Interviewer: The target is a molluscan Required for excision 1-B domain-containing protein: MTDSVSVTDNSFETTAVKLLQRFHLLQQERVETYTLFEEGFVAYLKGHPNYNFPLYRQLVHEITETFNKISTDIIVIKTRLNDDHQQNTVAGLVSKIQDQEQKKLETTVQHQISRQNELDHPDVPEHKEQSESHKEKLKEVVDKINDFLEELKYESEELYAEEEDESHVER

The starting nanobody, numbered sequentially, is: QLQLVESGGGLVQAGGSMRLSCAASGSIITDPIGWHRQAPGKQRELVAAIEFILTNYDDSVKGRFTISRDNTKNTVYLQMNSLKVEDTAVYYCARKRIFRGRLIYWGQGTQVTVSS

In silico complex, binder last:
């Protein structure tokens, strides 16, 4: 019933604005995926000291595949913005966001490791120090992502104005 | 260039131990990375993998092999204990870059030969 829509929208008539709209939907999906990841990790930790490794492994596989799909789609968007639409500045911002998103996932996993270490070894104070350090680093990375997204918003406004001018050419 | 460099292979007697290393370019903590092996005339098979905080092993090596990761050196290790003749194979490190596309990157392989 709705099976033809996304293929048609993605094929030949995609505009730079539509590519950016898709990018923001993918970023929204990434945020939702992080929520599921955290909920699953917390549920896994509740199994301490008898963790359900097989169940959590299945979740991690699904999370990894979702992050990979999102990243693959964003790489295509970045490439099309740069090569098909000559939007080098916008594509560069998308690339900078991707770099920070990689660091965000890296820091998230480091934080999870230290959180489990705290639970497993509460008499080792270095684990708490590491956990606090990773949490602070995560805030810094998220702040950088938000800064790049704000910069992208300003560049997107210029792009929308250019497409409005192009639509007037049809008159 | 993206490189995975395996080392540590060689000849070992059955019952012995050997440690393989896979040095990678760039951070590896977010990437599924693992060891595969290919014996003569057989298909390449997964031996062990690490994904975030989790490890996974083929049943034939559980309890004998241990995969680990050093994130400061961007290196993955395969500690192989209680080696058997059937462990003889070329061992390959493989990495799936989450943020660089879906391609799996392979090392050139290192020979492990277990003699009786």
């Amino acid at each position: 019933m709705t099976d033809s829509v996304s293929v048609t929208d993605n094929s030949f008539e995609t505009t730079a604005v539509k590519l950016l709209q898709r990018f923001h939907l993918l970023q929204q999906e990434r945020v939702e995926t992080y929520t599921l990841f955290e909920e699953g990790f917390v549920a896994y930790l509740k199994g301490h000291p008898n963790y359900n490794f097989p169940l959590y492994r299945q979740l991690v596989h699904e999370i990894t595949e979702t992050f990979n799909k999102i990243s693959t789609d964003i790489i295509v968007i970045k490439t099309r913005l740069n090569d098909d639409h000559q939007q080098n500045t916008v594509a560069g911002l998308v690339s900078k966001i991707q770099d920070q998103e990689q660091k965000k996932l890296e820091t998230t996993v480091q934080h999870q490791i230290s959180r489990q270490n705290e639970l497993d070894h509460p008499d080792v104070p270095e684990h708490k120090e590491q956990s606090e350090s990773h949490k602070e680093k995560l805030k810094e990375v998220v702040d950088k992502i938000n800064d790049f997204l704000e910069e992208l918003k300003y560049e997107s406004e210029e792009l929308y104005a250019e497409e409005e001018d192009e639509s007037h050419v049809e008159r | 260039q993206l490189q995975l460099v395996e080392s540590g292979g060689g000849l070992v007697q059955a019952g012995g131990s050997m440690r393989l290393s896979c040095a990678a370019s760039g951070s590896i903590i977010t990437d599924p990375i693992g060891w595969h092996r290919q014996a003569p005339g057989k298909q390449r098979e997964l031996v062990a993998a690490i994904e975030f905080i989790l490890t996974n092993y083929d049943d034939s090596v559980k309890g004998r092999f241990t995969i680990s990761r050093d994130n400061t050196k961007n290196t993955v290790y395969l500690q192989m204990n209680s080696l058997k003749v059937e462990d003889t194979a070329v061992y390959y490190c493989a990495r799936k870059r989450i943020f660089r596309g879906r391609l799996i990157y392979w090392g050139q392989g290192t020979q492990v030969t277990v003699s009786s």

Designer: Every structure here is computed, and every binding outcome is judged from those models rather than measured.

Interviewer: Binder F52 rests against target F37, V60, L105 and V109, and binder F99 against target E101, Q102 and L105. Does the nanobody bind better with F52->K and F99->Y?

Designer: No, it is predicted to bind far worse, with no reliable pose. Lysine probably suits that hydrophobic patch poorly, though the tyrosine may contribute. The start remains our reference.

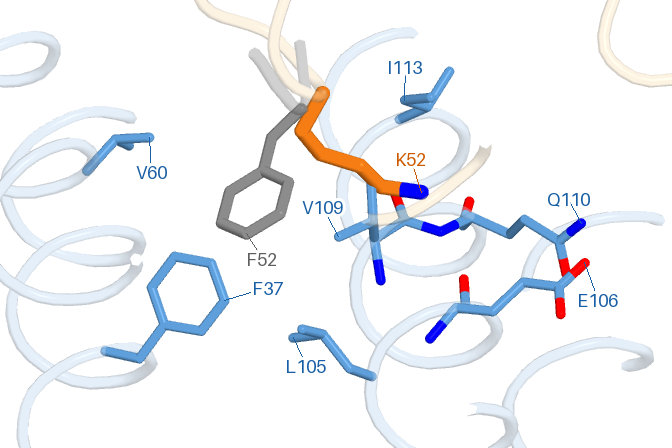
F52->K overlaid on the reference pose near target F37, V60 and V109, with the old side chain gray, the new orange and target residues blue. In every panel, a dashed line is a polar contact in that particular model; the text follows the consensus of the predictions, so the two can differ.

Interviewer: Binder I29 touches target E106, V109 and Q110, binder L54 meets target Y56, R57 and V60, and binder K96 pairs with target E65. If I introduce I29->N, L54->W and K96->L, does binding go down?

Designer: Yes, predicted binding drops sharply, and the nanobody's placement is uncertain. Leucine cannot keep the salt bridge, and the other changes may disrupt packing.

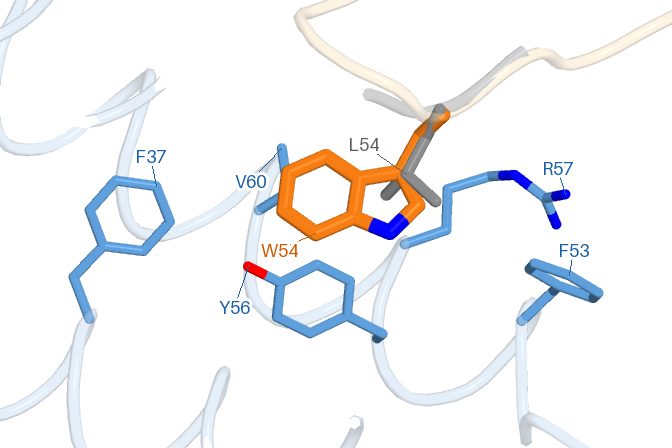
L54->W overlaid on the reference pose near target Y56, R57 and V60.

Interviewer: Next come E51->L, L54->I and T55->Y. Binder E51 touches target V60 and hydrogen-bonds to target T64, while binder T55's backbone bonds to target R57, which binder L54 also touches. Do these damage the interface?

Designer: Yes, binding is expected to suffer badly. No trustworthy pose emerges, but losing glutamate's hydrogen bond is one possible cause.

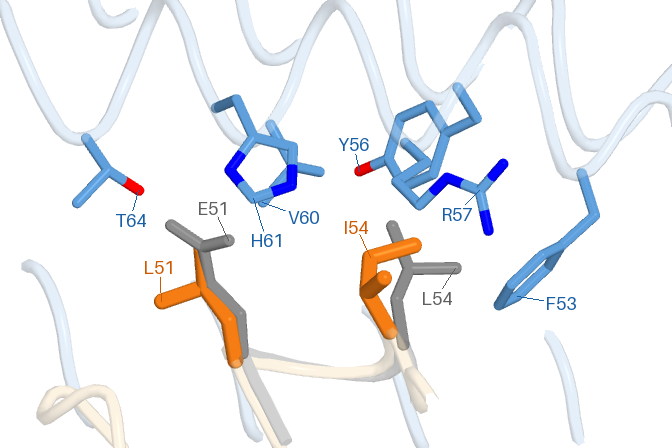
L54->I and E51->L beside target Y56, R57, V60 and T64.

Interviewer: Binder I98 lies against target T64, F67 and N68, its backbone bonding to target S71. Is binding better with I98->Y, plus F52->W and F99->G at the phenylalanines flanking target L105?

Designer: No, far worse in the prediction, which finds no dependable arrangement. The bigger rings may crowd the helices, while glycine removes a packing side chain.

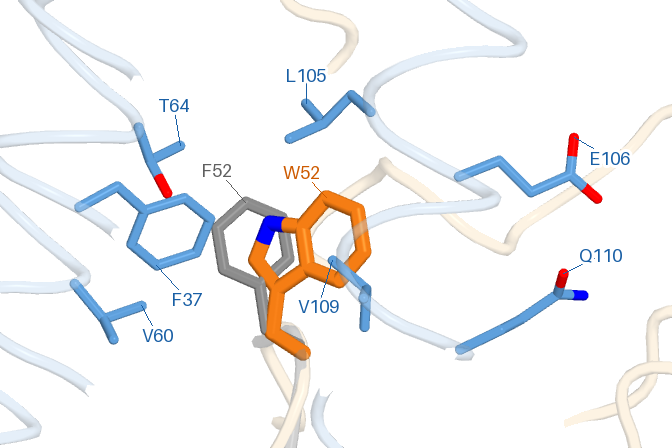
F52->W overlaid on the reference pose near target F37, V60, L105 and V109.

Interviewer: Binder L54 and N56 both touch target R57, and binder R102 forms a salt bridge with target E65. Does binding fall with L54->F, N56->G and R102->F?

Designer: Yes, computed binding falls. The pose is unresolved, so altered packing and the lost charge pair are only candidate explanations.

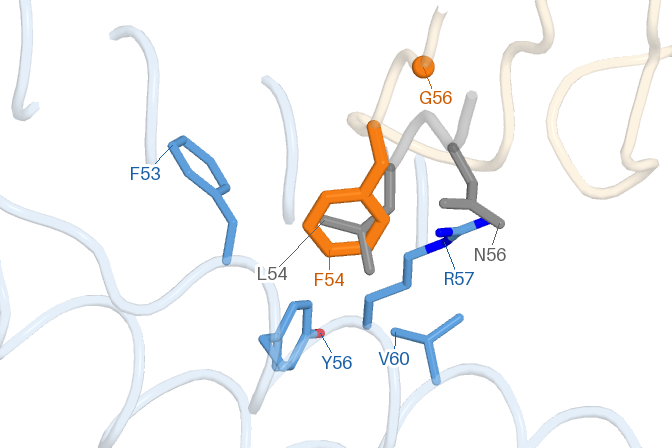
L54->F and N56->G beside target F53, Y56, R57 and V60.

Interviewer: Binder T55 and G101 make backbone hydrogen bonds to target R57 and N68 respectively, and binder R100 grazes target I75. Would T55->S, R100->E and G101->Y harm the interface?

Designer: No, predicted binding benefits greatly, and this becomes the reference. The new residues make only glancing contacts: serine with target R57, glutamate with target T72 and I75, and tyrosine with target I75 and V76. Binder I53 gains packing against target F41, which may help, but the contacts don't explain so large a gain or single out a substitution.

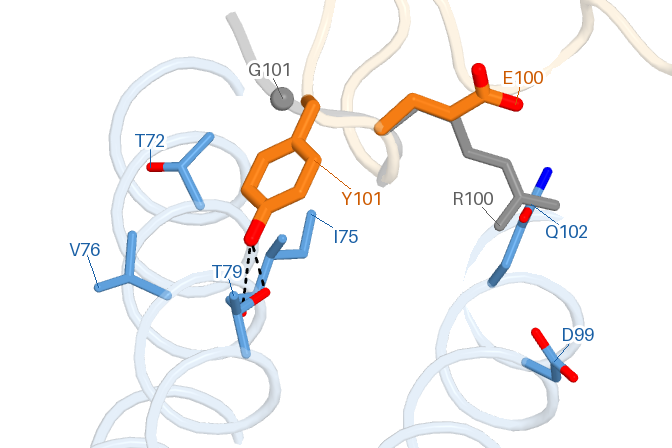
G101->Y and R100->E near target T72, I75 and V76.

Interviewer: Binder R97 brushes target N68 and Q102, as binder Y101 does target I75 and V76. Does it bind better with R97->A and Y101->G?

Designer: Yes, it is predicted to bind better, and both carry forward into the reference. Alanine grazes target N68, and glycine target N68, T72 and I75. Binder R102 gains packing against target T72, while binder I98 loses a backbone bond to target N68. Smaller side chains may let CDR3 settle more comfortably, and the tyrosine appears dispensable.

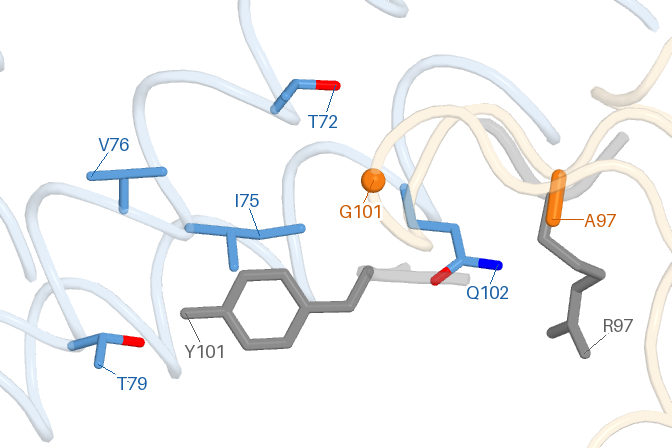
Y101->G and R97->A near target T72, I75 and Q102.

Interviewer: Binder F52 still occupies its hydrophobic patch, binder L54 now also reaches target F53, and binder S55's backbone bonds to target R57. If I introduce F52->N, L54->S and S55->R, does binding go down?

Designer: Yes, modelled binding drops steeply, leaving no credible pose. Small polar residues probably cannot replace that hydrophobic packing, and arginine may repel target R57.

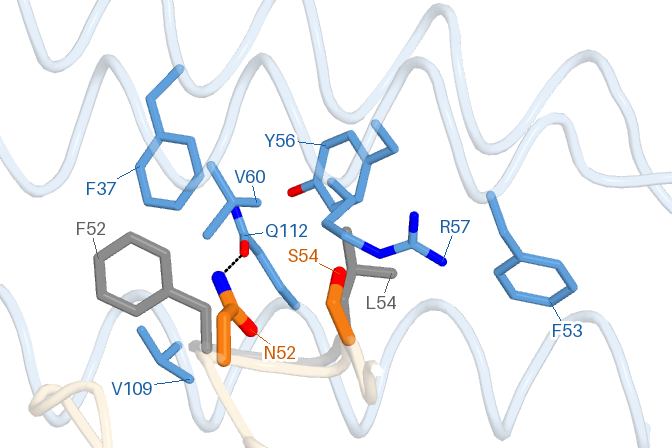
F52->N and L54->S beside target F37, F53, Y56 and V60.

Interviewer: Binder L54 sits by target Y56, binder I98 by target F67, and binder F99 by target L105. Can you tell me whether L54->G, I98->L and F99->L damage the interface?

Designer: Yes, predicted binding suffers heavily, with no clear docking position. Glycine strips packing from CDR2, and the leucines, although hydrophobic, may be poorly shaped for their sites.

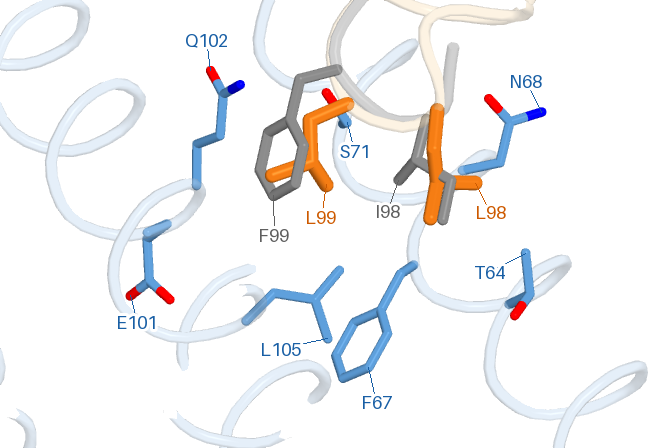
F99->L and I98->L beside target F67, N68, Q102 and L105.

Interviewer: Binder E51 touches target V60 and H61 and bonds to target T64. Binder K96 pairs with target E65, and binder R102 lies along target K69 and T72. Is binding better with E51->M, K96->H and R102->Q?

Designer: No, it is computed to be far worse. The new contacts are uncertain, but giving up the hydrogen bond and salt bridge together could explain it.

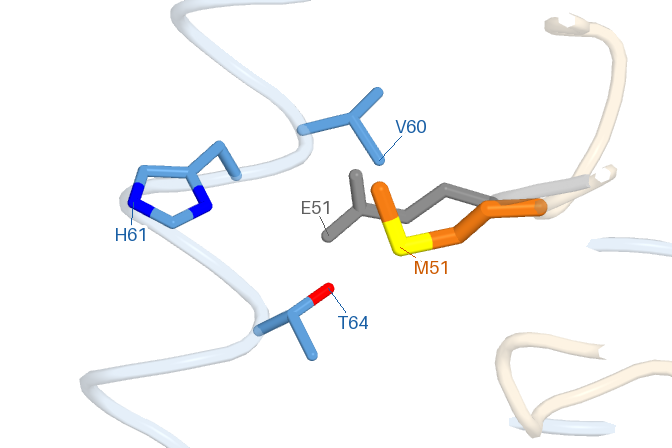
E51->M beside target V60, H61 and T64.

Interviewer: Binder I29 and T30 lean on target E106, and binder T30 and F52 share target L105. Does binding weaken with I29->R, T30->W and F52->I?

Designer: Yes, it is expected to weaken greatly, and no convincing complex forms. Bulkier CDR1 residues may crowd the helix, while isoleucine may underfill the ring's space.

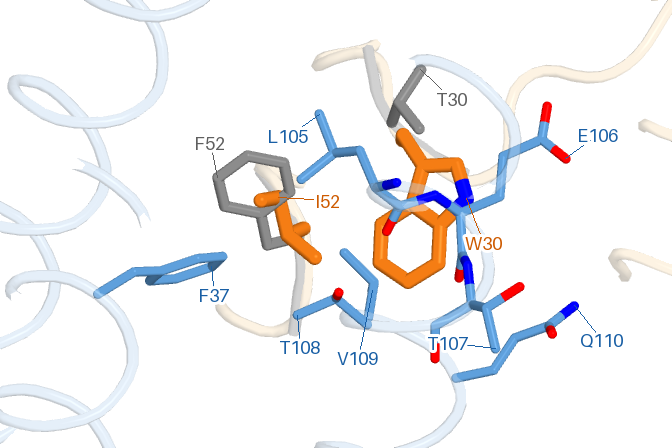
F52->I and T30->W overlaid on the reference pose near target F37, L105, E106 and V109.

Interviewer: Binder P32 touches target T64, and binder I53 nestles among target F41, Y44, Y56 and I113. Do P32->H and I53->S, with F99->L beside target L105, hurt the interface?

Designer: Yes, modelled binding suffers severely, without a reliable pose. Serine probably leaves the aromatic cluster unfilled, and replacing proline may reshape CDR1.

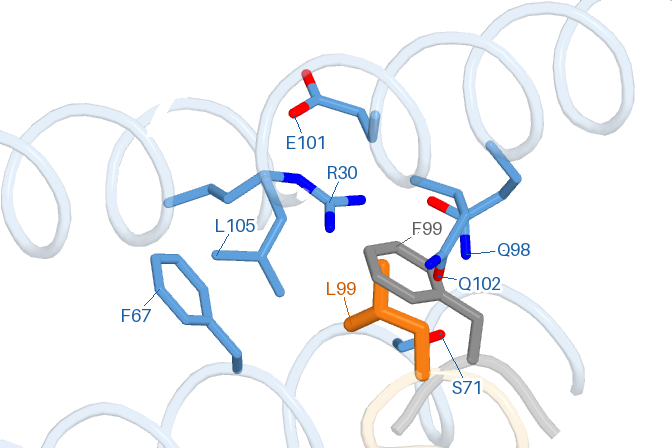
F99->L near target Q98, E101, Q102 and L105.

Interviewer: This round pairs F99->L with R102->G, replacing the ring against target E101, Q102 and L105 and the arginine along target K69 and T72. Does it bind better?

Designer: No, predicted binding is worse. Leucine keeps target E101 and Q102 and adds a backbone bond to target Q98, but loses target L105. Glycine only skims target N68. Elsewhere hydrogen bonds appear, while packing against target F41, T64 and N68 disappears. The new bonds apparently don't repay the lost packing.

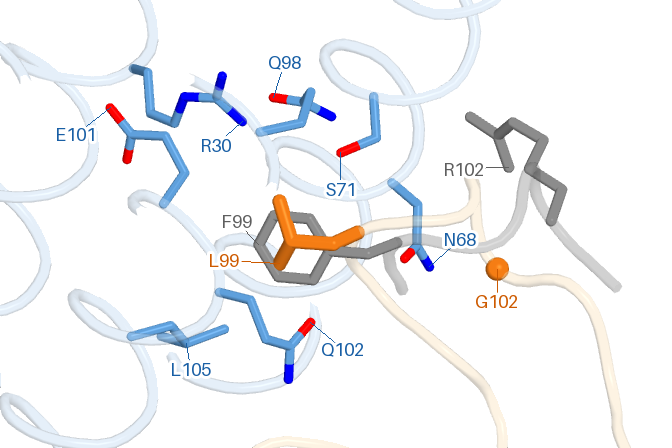
F99->L and R102->G near target N68, Q98, Q102 and L105.

Interviewer: Binder E51 bonds to target T64, binder N56 touches target R57, and binder R102 meets target K69 and T72. If I introduce E51->I, N56->Y and R102->E, does binding go down?

Designer: Yes, it drops in the prediction. Isoleucine contacts target V60 and T64 without the hydrogen bond, tyrosine hardly reaches target R57, and glutamate keeps only target T72. Binder L54 also loses target F53. These losses seem to outweigh new backbone bonds to target N68 and packing against target Q112.

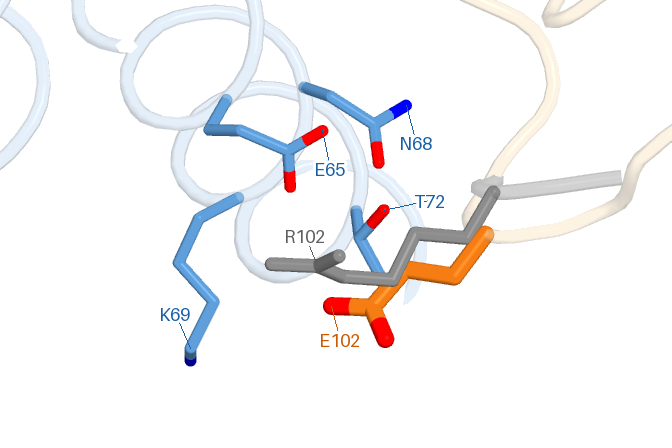
R102->E near target E65, N68, K69 and T72.

Interviewer: Binder I53 fills the cluster of target F41, Y44, Y56 and I113, and binder S55's backbone holds target R57. Would I53->K and S55->G damage the interface?

Designer: Yes, binding is predicted to suffer greatly. Glycine keeps the backbone bond, but lysine merely brushes target I113 and Q116. Binder E51 loses its packing against target V60 and its bond to target T64, and binder F52 loses target L105. Charge at a hydrophobic site is the likelier cause, though it isn't tested alone.

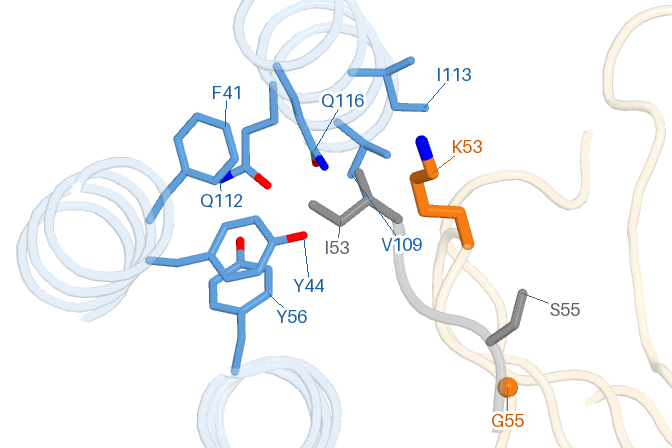
I53->K and S55->G near target F41, Y44, Y56 and I113.

Interviewer: Which design ranks highest overall?

Designer: The reference from round seven, carrying T55->S, R97->A and R100->E, is predicted to bind far better than the start: QLQLVESGGGLVQAGGSMRLSCAASGSIITDPIGWHRQAPGKQRELVAAIEFILSNYDDSVKGRFTISRDNTKNTVYLQMNSLKVEDTAVYYCARKAIFEGRLIYWGQGTQVTVSS

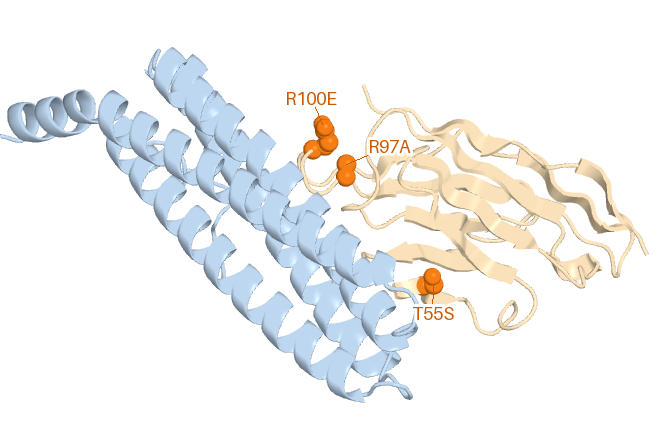
The final complex, with the target pale blue, the binder pale orange and side chains differing from the start as orange spheres.

Interviewer: What does this target want from a binder?

Designer: The predictions favor hydrophobic side chains fitted against its helices. In CDR2, that means F52 by target F37 and V109, I53 in the aromatic cluster, and L54 by target Y56 and V60. In CDR3, it means I98 by target F67 and F99 reaching target L105, with CDR1's I29, T30 and P32 adding packing. They also favor polar partners: binder E51 for target T64, and binder K96 for target E65.

The gains accompany changes at lightly contacting binder positions, with small residues at 55, 97 and 101 and glutamate at 100. Since substitutions always come in groups, each preference is an inference. Overall, the predictions favor keeping those polar partners and avoiding charge, polarity or reshaped side chains in the hydrophobic core.